Substitutions in a minibinder against an HNH endonuclease motif protein

The target is an HNH endonuclease signature motif containing protein from Enterobacterales.

Target sequence: MTLWKQTQYVNYEVSSNGEVRNTKTGNYLTQSYSKSNGYYKVTLTVYEDGKSKSYPIETHRLVAETFLSKPQTNKRLVVDNINSDKRDNNISNLQWITYSENSCKAVRKKQNEPRLTPVQKDEVKALYTGGMSCINITLFMNEKYNRSTHRQTYTKVAKDN

Starting binder, the first reference: SPEDELRREGRKFGLDLDRLYRGYGRVFEARHGRPMTPAEERQTREDALVSFYRLVARLKAAQ

A model of the two together, with the target as the first chain:
Amino acid sequence: MTLWKQTQYVNYEVSSNGEVRNTKTGNYLTQSYSKSNGYYKVTLTVYEDGKSKSYPIETHRLVAETFLSKPQTNKRLVVDNINSDKRDNNISNLQWITYSENSCKAVRKKQNEPRLTPVQKDEVKALYTGGMSCINITLFMNEKYNRSTHRQTYTKVAKDN
Amino acid sequence: SPEDELRREGRKFGLDLDRLYRGYGRVFEARHGRPMTPAEERQTREDALVSFYRLVARLKAAQ
């Protein structure tokens, strides 16, 4: 199963598998391999006022910017390949993390995690009302928001009046 | 359709995408005292669909 979503660049869509296509022509873009960092790249051509501009962008970044919500932070964010395969740009293998998280993955749980926002608490209640188990709510919320929150916290929120 | 395929895959793990959409709607109405607008519903469904896809993919990989 493959999802497609319009990117911020006019006439370009990206798929949940990391494919990129021009919506006017239907053509898939050729992706090039960057030897310097190991990521695939595409070049998007956007026409403004009869002139073309080229936007080279790493495919995994384009996918994450199109499909994935960024955590709310003033820290610089990068896109991480969860399984460490830089060629796997499926949305299930991508996440937003900070530079510090990327450098020290083993110390993630020592960071002070912010409290769930009112919007996030409402989302937990929506998932619970939608029949999702608290185990799956925990997986869902922690993946979406890049969190390491315990199931008990989500359970309390789900059942709170 | 891709969404219908995702519904079928999710049901294998006891997940129901349409119940999830209704859950978002009910919680929104309870907080705001009104239903979602069509634009709000569209954005909520798009966000939920991506997150649902990722959860199903993770559960499939764990089998």
């Amino acid at each position: 199963m493959t999802l497609w979503k319009q990117t911020q660049y006019v006439n370009y869509e990206v798929s949940s598998n990391g494919e990129v296509r021009n919506t006017k022509t239907g053509n898939y873009l050729t992706q090039s391999y960057s030897k310097s960092n190991g990521y695939y790249k595409v070049t998007l051509t956007v026409y403004e006022d009869g002139k073309s501009k080229s936007y080279p962008i790493e495919t995994h970044r384009l996918v994450a910017e199109t499909f994935l919500s960024k955590p709310q932070t003033n820290k610089r964010l990068v896109v991480d390949n969860i399984n460490s395969d830089k060629r796997d740009n499926n949305i299930s293998n991508l996440q937003w993390i900070t530079y510090s998280e990327n450098s020290c993955k083993a110390v993630r749980k020592k960071q002070n995690e912010p409290r769930l926002t009112p919007v996030q608490k409402d989302e937990v209640k929506a998932l619970y009302t939608g029949g999702m188990s608290c185990i799956n709510i925990t997986l869902f919320m922690n993946e979406k928001y890049n969190r390491s929150t315990h199931r008990q916290t989500y359970t309390k929120v789900a059942k709170d009046n | 359709s891709p969404e219908d395929e995702l519904r079928r895959e999710g049901r294998k793990f006891g997940l129901d995408l349409d119940r999830l959409y209704r859950g978002y709607g009910r919680v929104f109405e309870a907080r705001h005292g009104r239903p979602m607008t069509p634009a709000e519903e569209r954005q909520t469904r798009e966000d939920a669909l991506v997150s649902f896809y990722r959860l199903v993919a993770r559960l499939k990989a764990a089998q």

All structures and binding outcomes here are computed predictions, with no measurements behind them.

Arg19→Asn/Arg54→Gln is predicted to be unfavorable for binding. In the reference, binder Arg19 rests on target Gly130, while Arg54, in the binder's third helix, forms a salt bridge with target Glu143 and hydrogen bonds to the backbone of Ile91 and Leu94. The variant cannot be placed reliably. Shorter, uncharged glutamine probably cannot replace that network, although either substitution may be responsible.

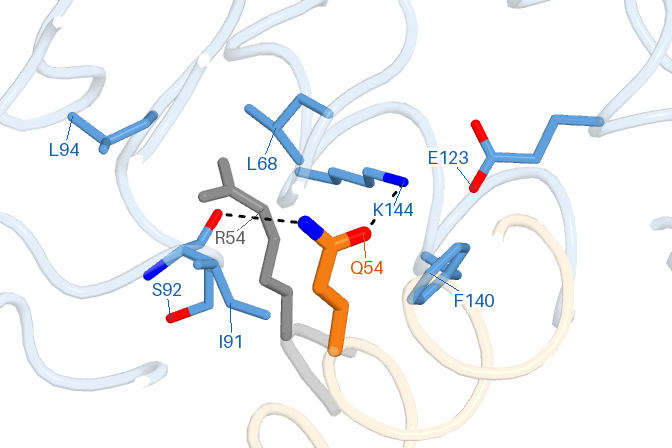
Arg54→Gln near target Leu68, Ile91 and Leu94, with the old side chain gray, the new one orange and target residues blue. Only one of the repeated predictions is pictured each time, with dashes for its possible hydrogen bonds; the text counts only contacts that most of the models share.

After Asp16→Asn/Leu55→Asp, the binder is expected to hold the target more loosely than the reference does. Binder Asp16, in a loop, only grazes target Gly130, but Leu55 lies against target Met132, Leu139 and Phe140. No dependable complex emerges, plausibly because burying a carboxylate among these nonpolar side chains is costly.

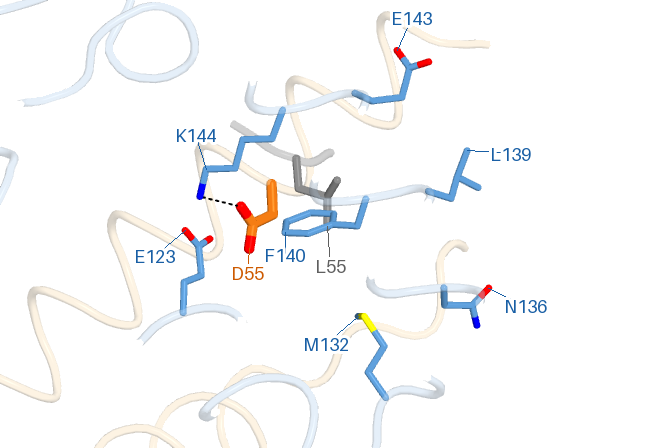
Leu55→Asp beside target Met132, Leu139 and Phe140.

With Asp47→Glu/Leu49→Phe/Leu59→Val, the binder underperforms the reference in predicted binding. The original residues, all in the third helix, merely brush the target: Asp47 at Lys144, Leu49 at Leu3, and Leu59 at Asn136 and Leu139. The variant's placement is uncertain, and such light contacts do not explain the loss.

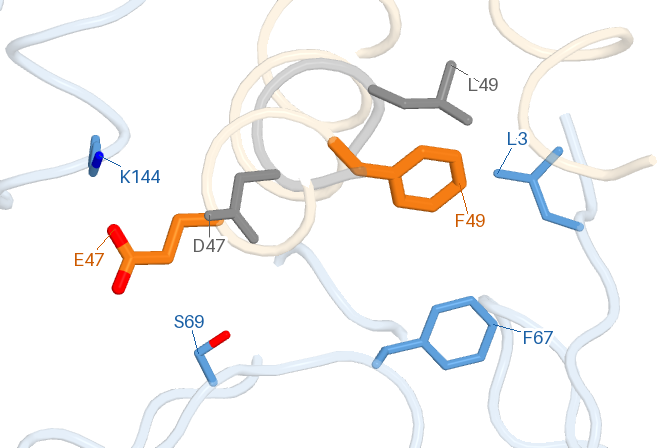
Leu49→Phe and Asp47→Glu with target Leu3, Phe67 and Lys144.

Computed binding after Leu20→Glu/Arg26→Lys/Ala57→Ile is essentially unchanged. Binder position 20 keeps target Leu127 but loses Met132, while Lys26 settles against target Thr129 and Ile57 against target Ser92. Binder Arg58 also gains a hydrogen bond to the Ser92 backbone. Gains and losses may cancel, and the substitutions are not kept.

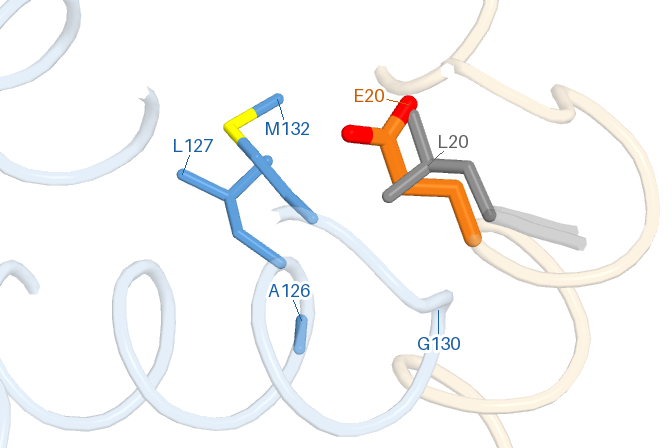
Leu20→Glu beside target Leu127 and Met132.

Once Val27→Asp/Arg31→Asn/Leu55→Thr is made, the binder is predicted to grip more loosely than the reference. In its second helix, Val27 originally touches target Asp122, Lys125 and Ala126, and Arg31 pairs with that aspartate. The variant has no trustworthy binding geometry. Likely liabilities are an acid beside Asp122, the missing positive partner, and a smaller, more polar residue at position 55.

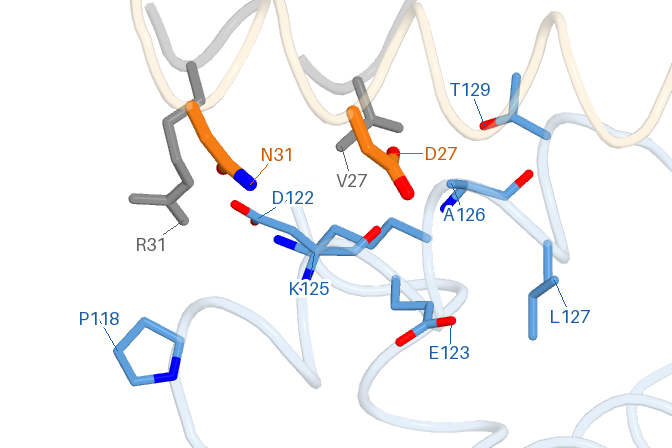
Val27→Asp and Arg31→Asn, overlaid on the reference pose, near target Asp122, Lys125 and Ala126.

In modelled binding, Leu20→Val/Gly23→Ile is a step backward from the reference. Binder Leu20 covers target Leu127 and Met132, and Gly23 skims target Ala126, Thr129 and Gly130. No clear pose is found for the variant. Isoleucine may be too bulky where the helices approach, or valine too short to replace leucine.

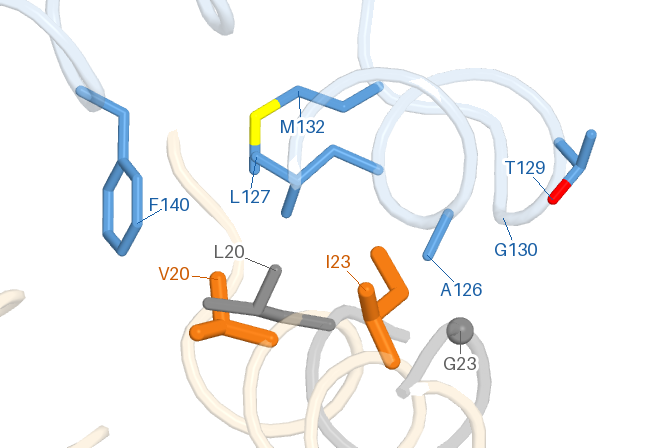
Gly23→Ile and Leu20→Val facing target Ala126, Leu127, Thr129 and Met132.

Tyr24→Phe/Leu55→Tyr is computed to be unfavorable for binding. It removes the hydroxyl through which binder Tyr24 can hydrogen-bond to target Glu123, and puts a large ring where Leu55 meets target Met132, Leu139 and Phe140. Either could explain why the complex is no longer well defined. The starting binder remains the reference.

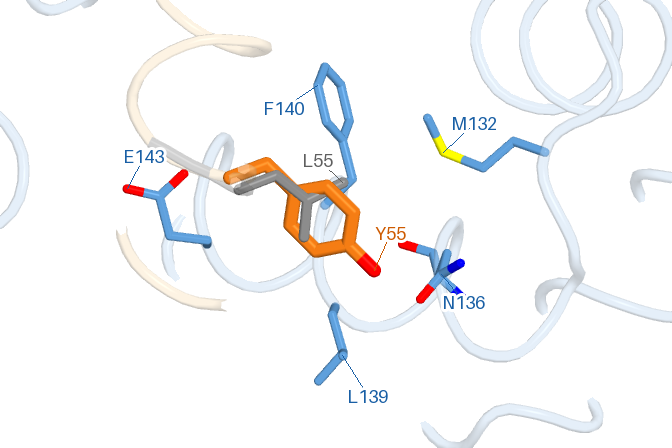
Leu55→Tyr among target Met132, Leu139 and Phe140.

After Val27→Leu/Ala48→Met/Ser51→Thr, the binder is predicted to hold on far more tightly than the reference does. Binder Leu27 keeps target Asp122 and Ala126 and trades Lys125 for Glu123. Binder Met48 just reaches target Phe140, and Thr51 extends serine's contact with that ring to target Glu143 and Lys144. Elsewhere, some packing is lost, but the binder's Gly14 backbone bonds to target Asn136, and its Arg19 to the target's Gly131 backbone. The larger side chains probably fill the interface better, though none can be credited alone. This variant becomes the reference.

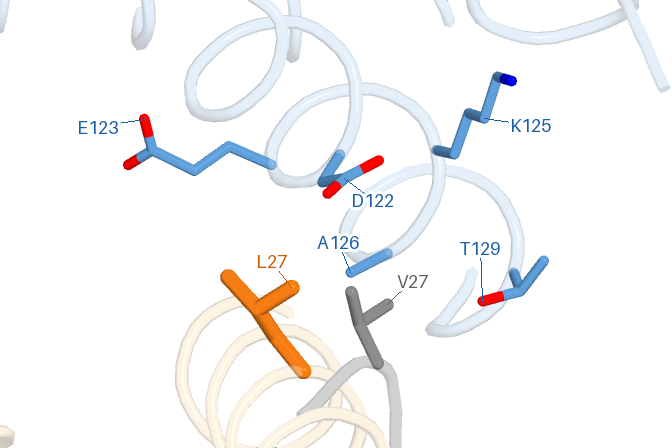
Val27→Leu against target Asp122, Glu123 and Ala126.

With Glu5→Met/Tyr53→Met, the binder outperforms the reference in predicted binding. Position 5, in the first helix, loses its contact with target Met1. Binder Met53 retains target Met1, Leu3 and Ile91 but gives up tyrosine's contact with Ser16 and hydrogen bond to Asn90. Flexible methionine may suit this nonpolar patch, but the contacts, mostly losses, do not explain the gain. Both substitutions are carried forward.

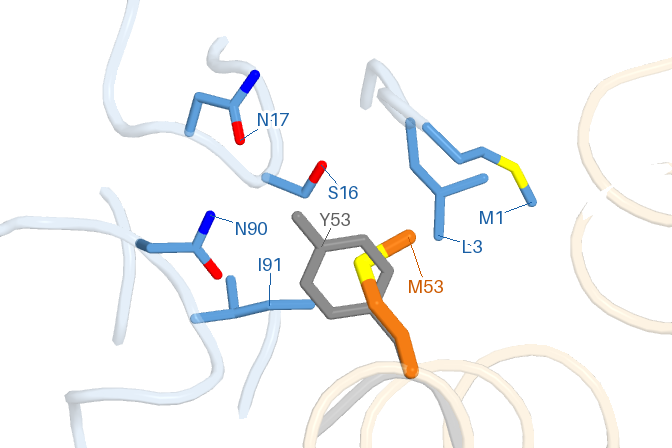
Tyr53→Met near target Met1, Leu3, Asn90 and Ile91.

Predicted binding after Leu20→Phe/Gly25→Ala is sharply reduced. In the reference, binder Leu20 now sits on target Met132 and Phe140, while Gly25 has no lasting contact. The variant finds no reliable placement. The ring may fit poorly in this setting, or alanine may disturb the binder's own packing.

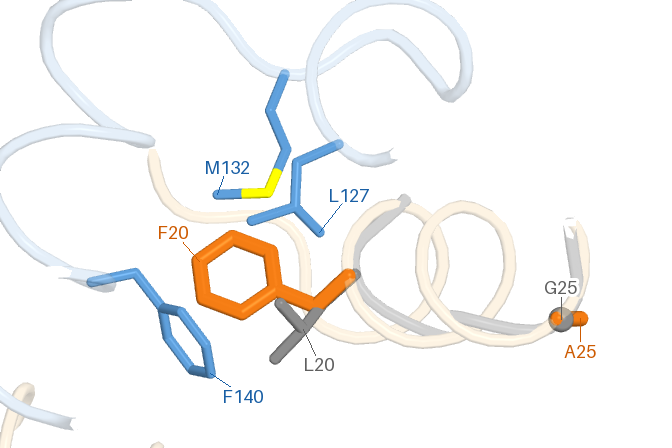
Leu20→Phe and Gly25→Ala, overlaid on the reference pose, with target Leu127, Met132 and Phe140.

Once Glu9→Leu/Pro38→Arg is made, the binder is expected to grip about as tightly as the reference. Neither position engages the target steadily before or after, which fits the result. Binder Arg54 recovers a hydrogen bond to the backbone of target Leu94, but the reference stands.

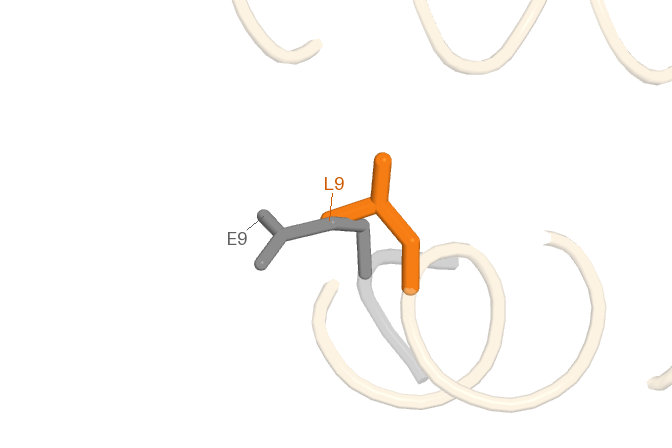
Glu9→Leu, with no target residue near enough to show.

For predicted binding, Arg19→Gly/Leu27→Arg is a large step backward. Binder Arg27 gains a salt bridge to target Asp122, but Gly19 loses arginine's hydrogen bond to the target's Gly131 backbone, and binder Leu55 parts from target Phe140. Glycine may also destabilize the second helix. The added ion pair apparently cannot make up the difference.

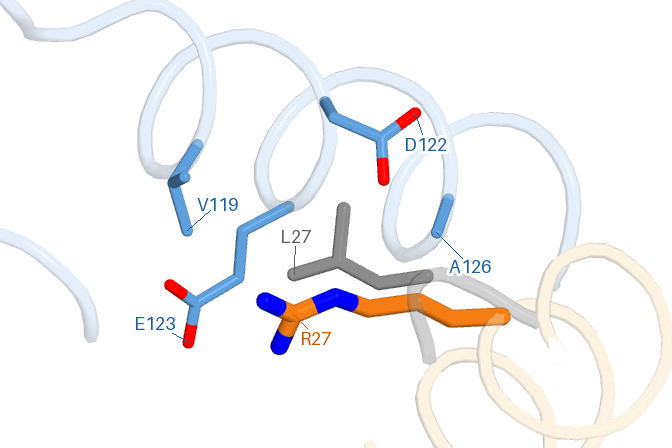
Leu27→Arg beside target Asp122, Glu123 and Ala126.

Arg19→Gln/Tyr24→Leu is predicted to be strongly unfavorable for binding. Binder Gln19 preserves the bond to target Gly131. Leu24, however, scarcely reaches target Glu123, whereas tyrosine hydrogen-bonds to Glu123 and Lys144 and lies against Leu127 and Phe140. Losing the tyrosine is therefore the likelier cause, though it is not tested alone.

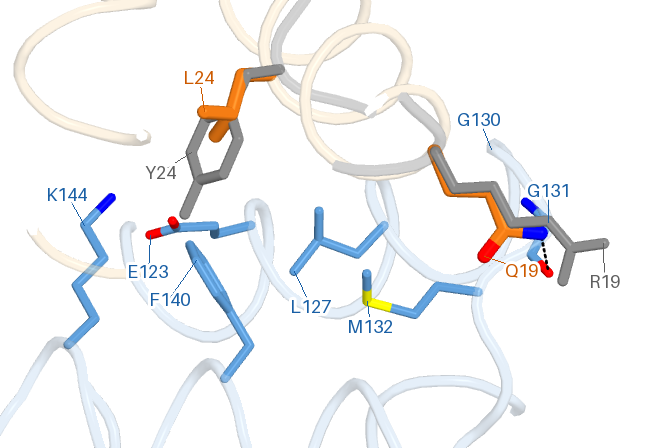
Arg19→Gln and Tyr24→Leu with target Glu123, Gly131, Phe140 and Lys144.

After Arg19→Ala/Leu20→Phe/Thr37→Ser, the modelled hold on the target is far looser than that of the reference. Binder Phe20 keeps leucine's partners, target Met132 and Phe140, and loop position 37 stays out of contact. Binder Ala19 touches target Met132 but loses the hydrogen bond to Gly131, which may contribute to the decline.

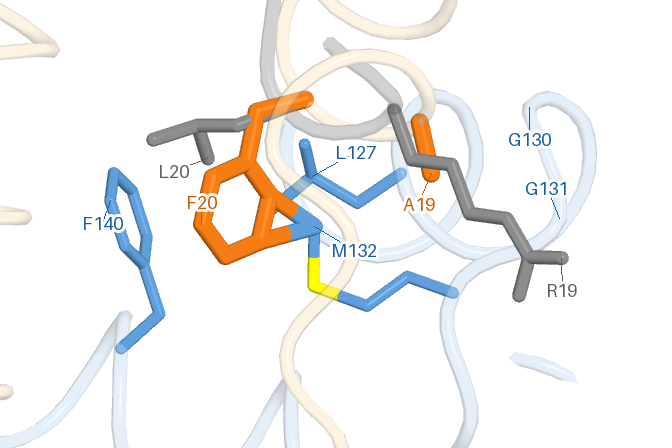
Leu20→Phe and Arg19→Ala near target Gly131, Met132 and Phe140.

With Gly23→Ala/Met53→Lys, the binder underperforms the reference in computed binding. It shifts on the target, and its Ala23 meets target Leu127. Binder Lys53 abandons target Met1, Leu3 and Ile91, suggesting that a charged side chain is ill suited to this hydrophobic patch.

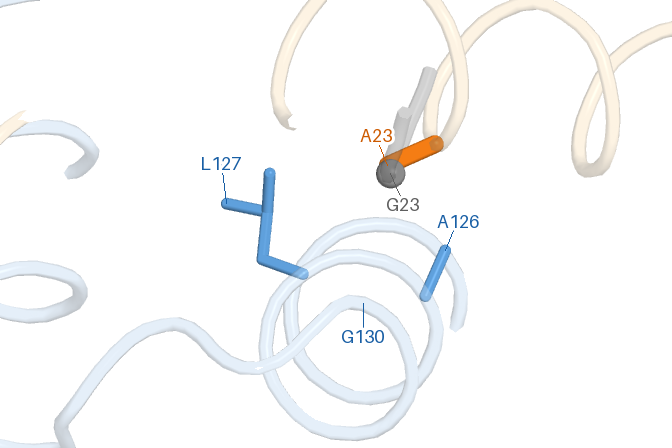
Gly23→Ala facing target Ala126, Leu127 and Gly130.

Predicted binding after Leu20→Phe/Gly23→Ala is improved. The binder repositions: residue 20 moves from target Met132 and Phe140 to Ala126 and Leu127, and binder Ala23 nestles against target Ala126 and Thr129. The backbone hydrogen bond to target Asn136 passes from binder Gly14 to Phe13, and Arg19 releases target Gly131, so that bond appears dispensable here. Both substitutions occur separately in poorer variants. They may support the new pose together, or their earlier companions may have caused those losses. The pair joins the reference.

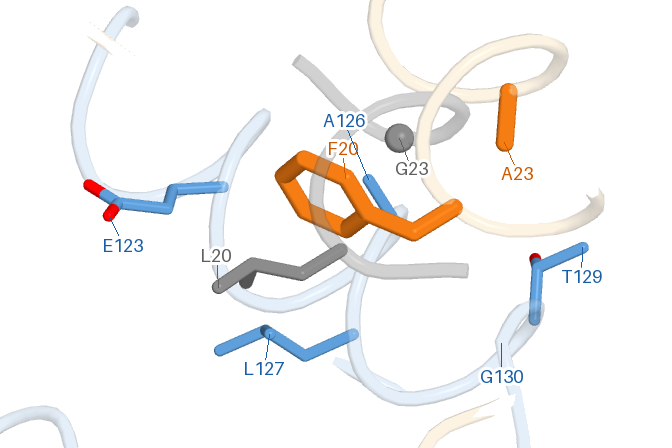
Leu20→Phe and Gly23→Ala near target Ala126, Leu127 and Thr129, with the earlier binder overlaid on the new pose.

Once Arg31→Ser/Glu46→Ala/Ala57→Arg is made, the binder is predicted to grip much more loosely than the reference. Salt bridges disappear between binder Arg31 and target Asp122 and between binder Glu46 and target Lys5, while Arg57 loses alanine's faint contact with target Ser92. The pose shifts, and none of the new residues finds a steady partner. The lost ion pairs plausibly help hold the binder in register.

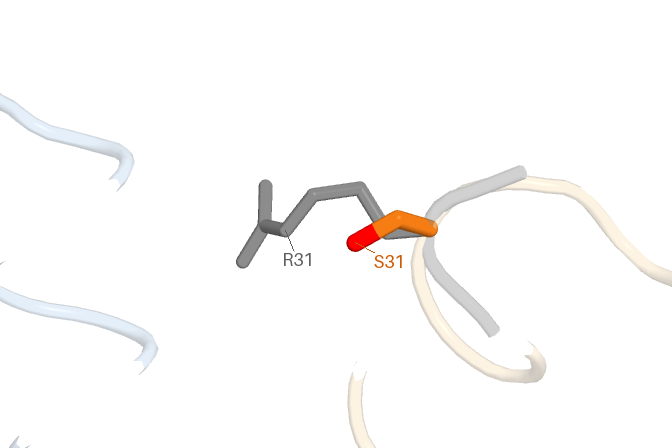
Arg31→Ser, with the earlier binder overlaid on the new pose and no target residue near enough to show.

The best design overall carries Glu5→Met/Leu20→Phe/Gly23→Ala/Val27→Leu/Ala48→Met/Ser51→Thr/Tyr53→Met. Its interface is modelled with confidence, and it is predicted to bind far better than the starting binder.

Final sequence: SPEDMLRREGRKFGLDLDRFYRAYGRLFEARHGRPMTPAEERQTREDMLVTFMRLVARLKAAQ

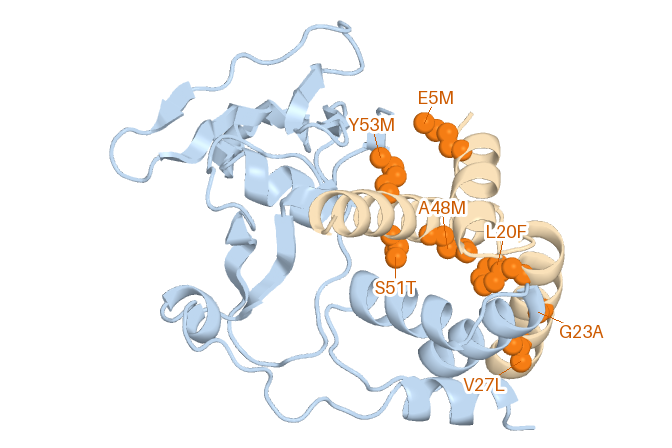
The whole final complex, with the target pale blue, the binder pale orange and the substituted side chains as orange spheres.

The predictions favor an interface carried by the binder's second and third helices, although every substitution was judged in company. In the third helix, they favor Arg54 for target Glu143 and the backbone of Ile91 and Leu94, flanked by nonpolar side chains: Met53 for target Met1 and Ile91, and Leu55 for target Leu139 and Phe140. Binder Met48, Thr51 and Phe52 complete the cover of Phe140. In the second helix, they favor Phe20 paired with a small Ala23, followed by Tyr24 and Leu27, along the target helix from Asp122 to Thr129. Binder Arg19 offers a hydrogen bond to the target backbone, while Arg31 and Glu46 complement target Asp122 and Lys5.

The predictions disfavor variants that put charge at binder positions 27, 53 or 55, a polar or bulky replacement at 55, or a large branched residue at 23. They also disfavor those that strip the polar groups from Arg19, Tyr24, Arg31, Glu46 or Arg54.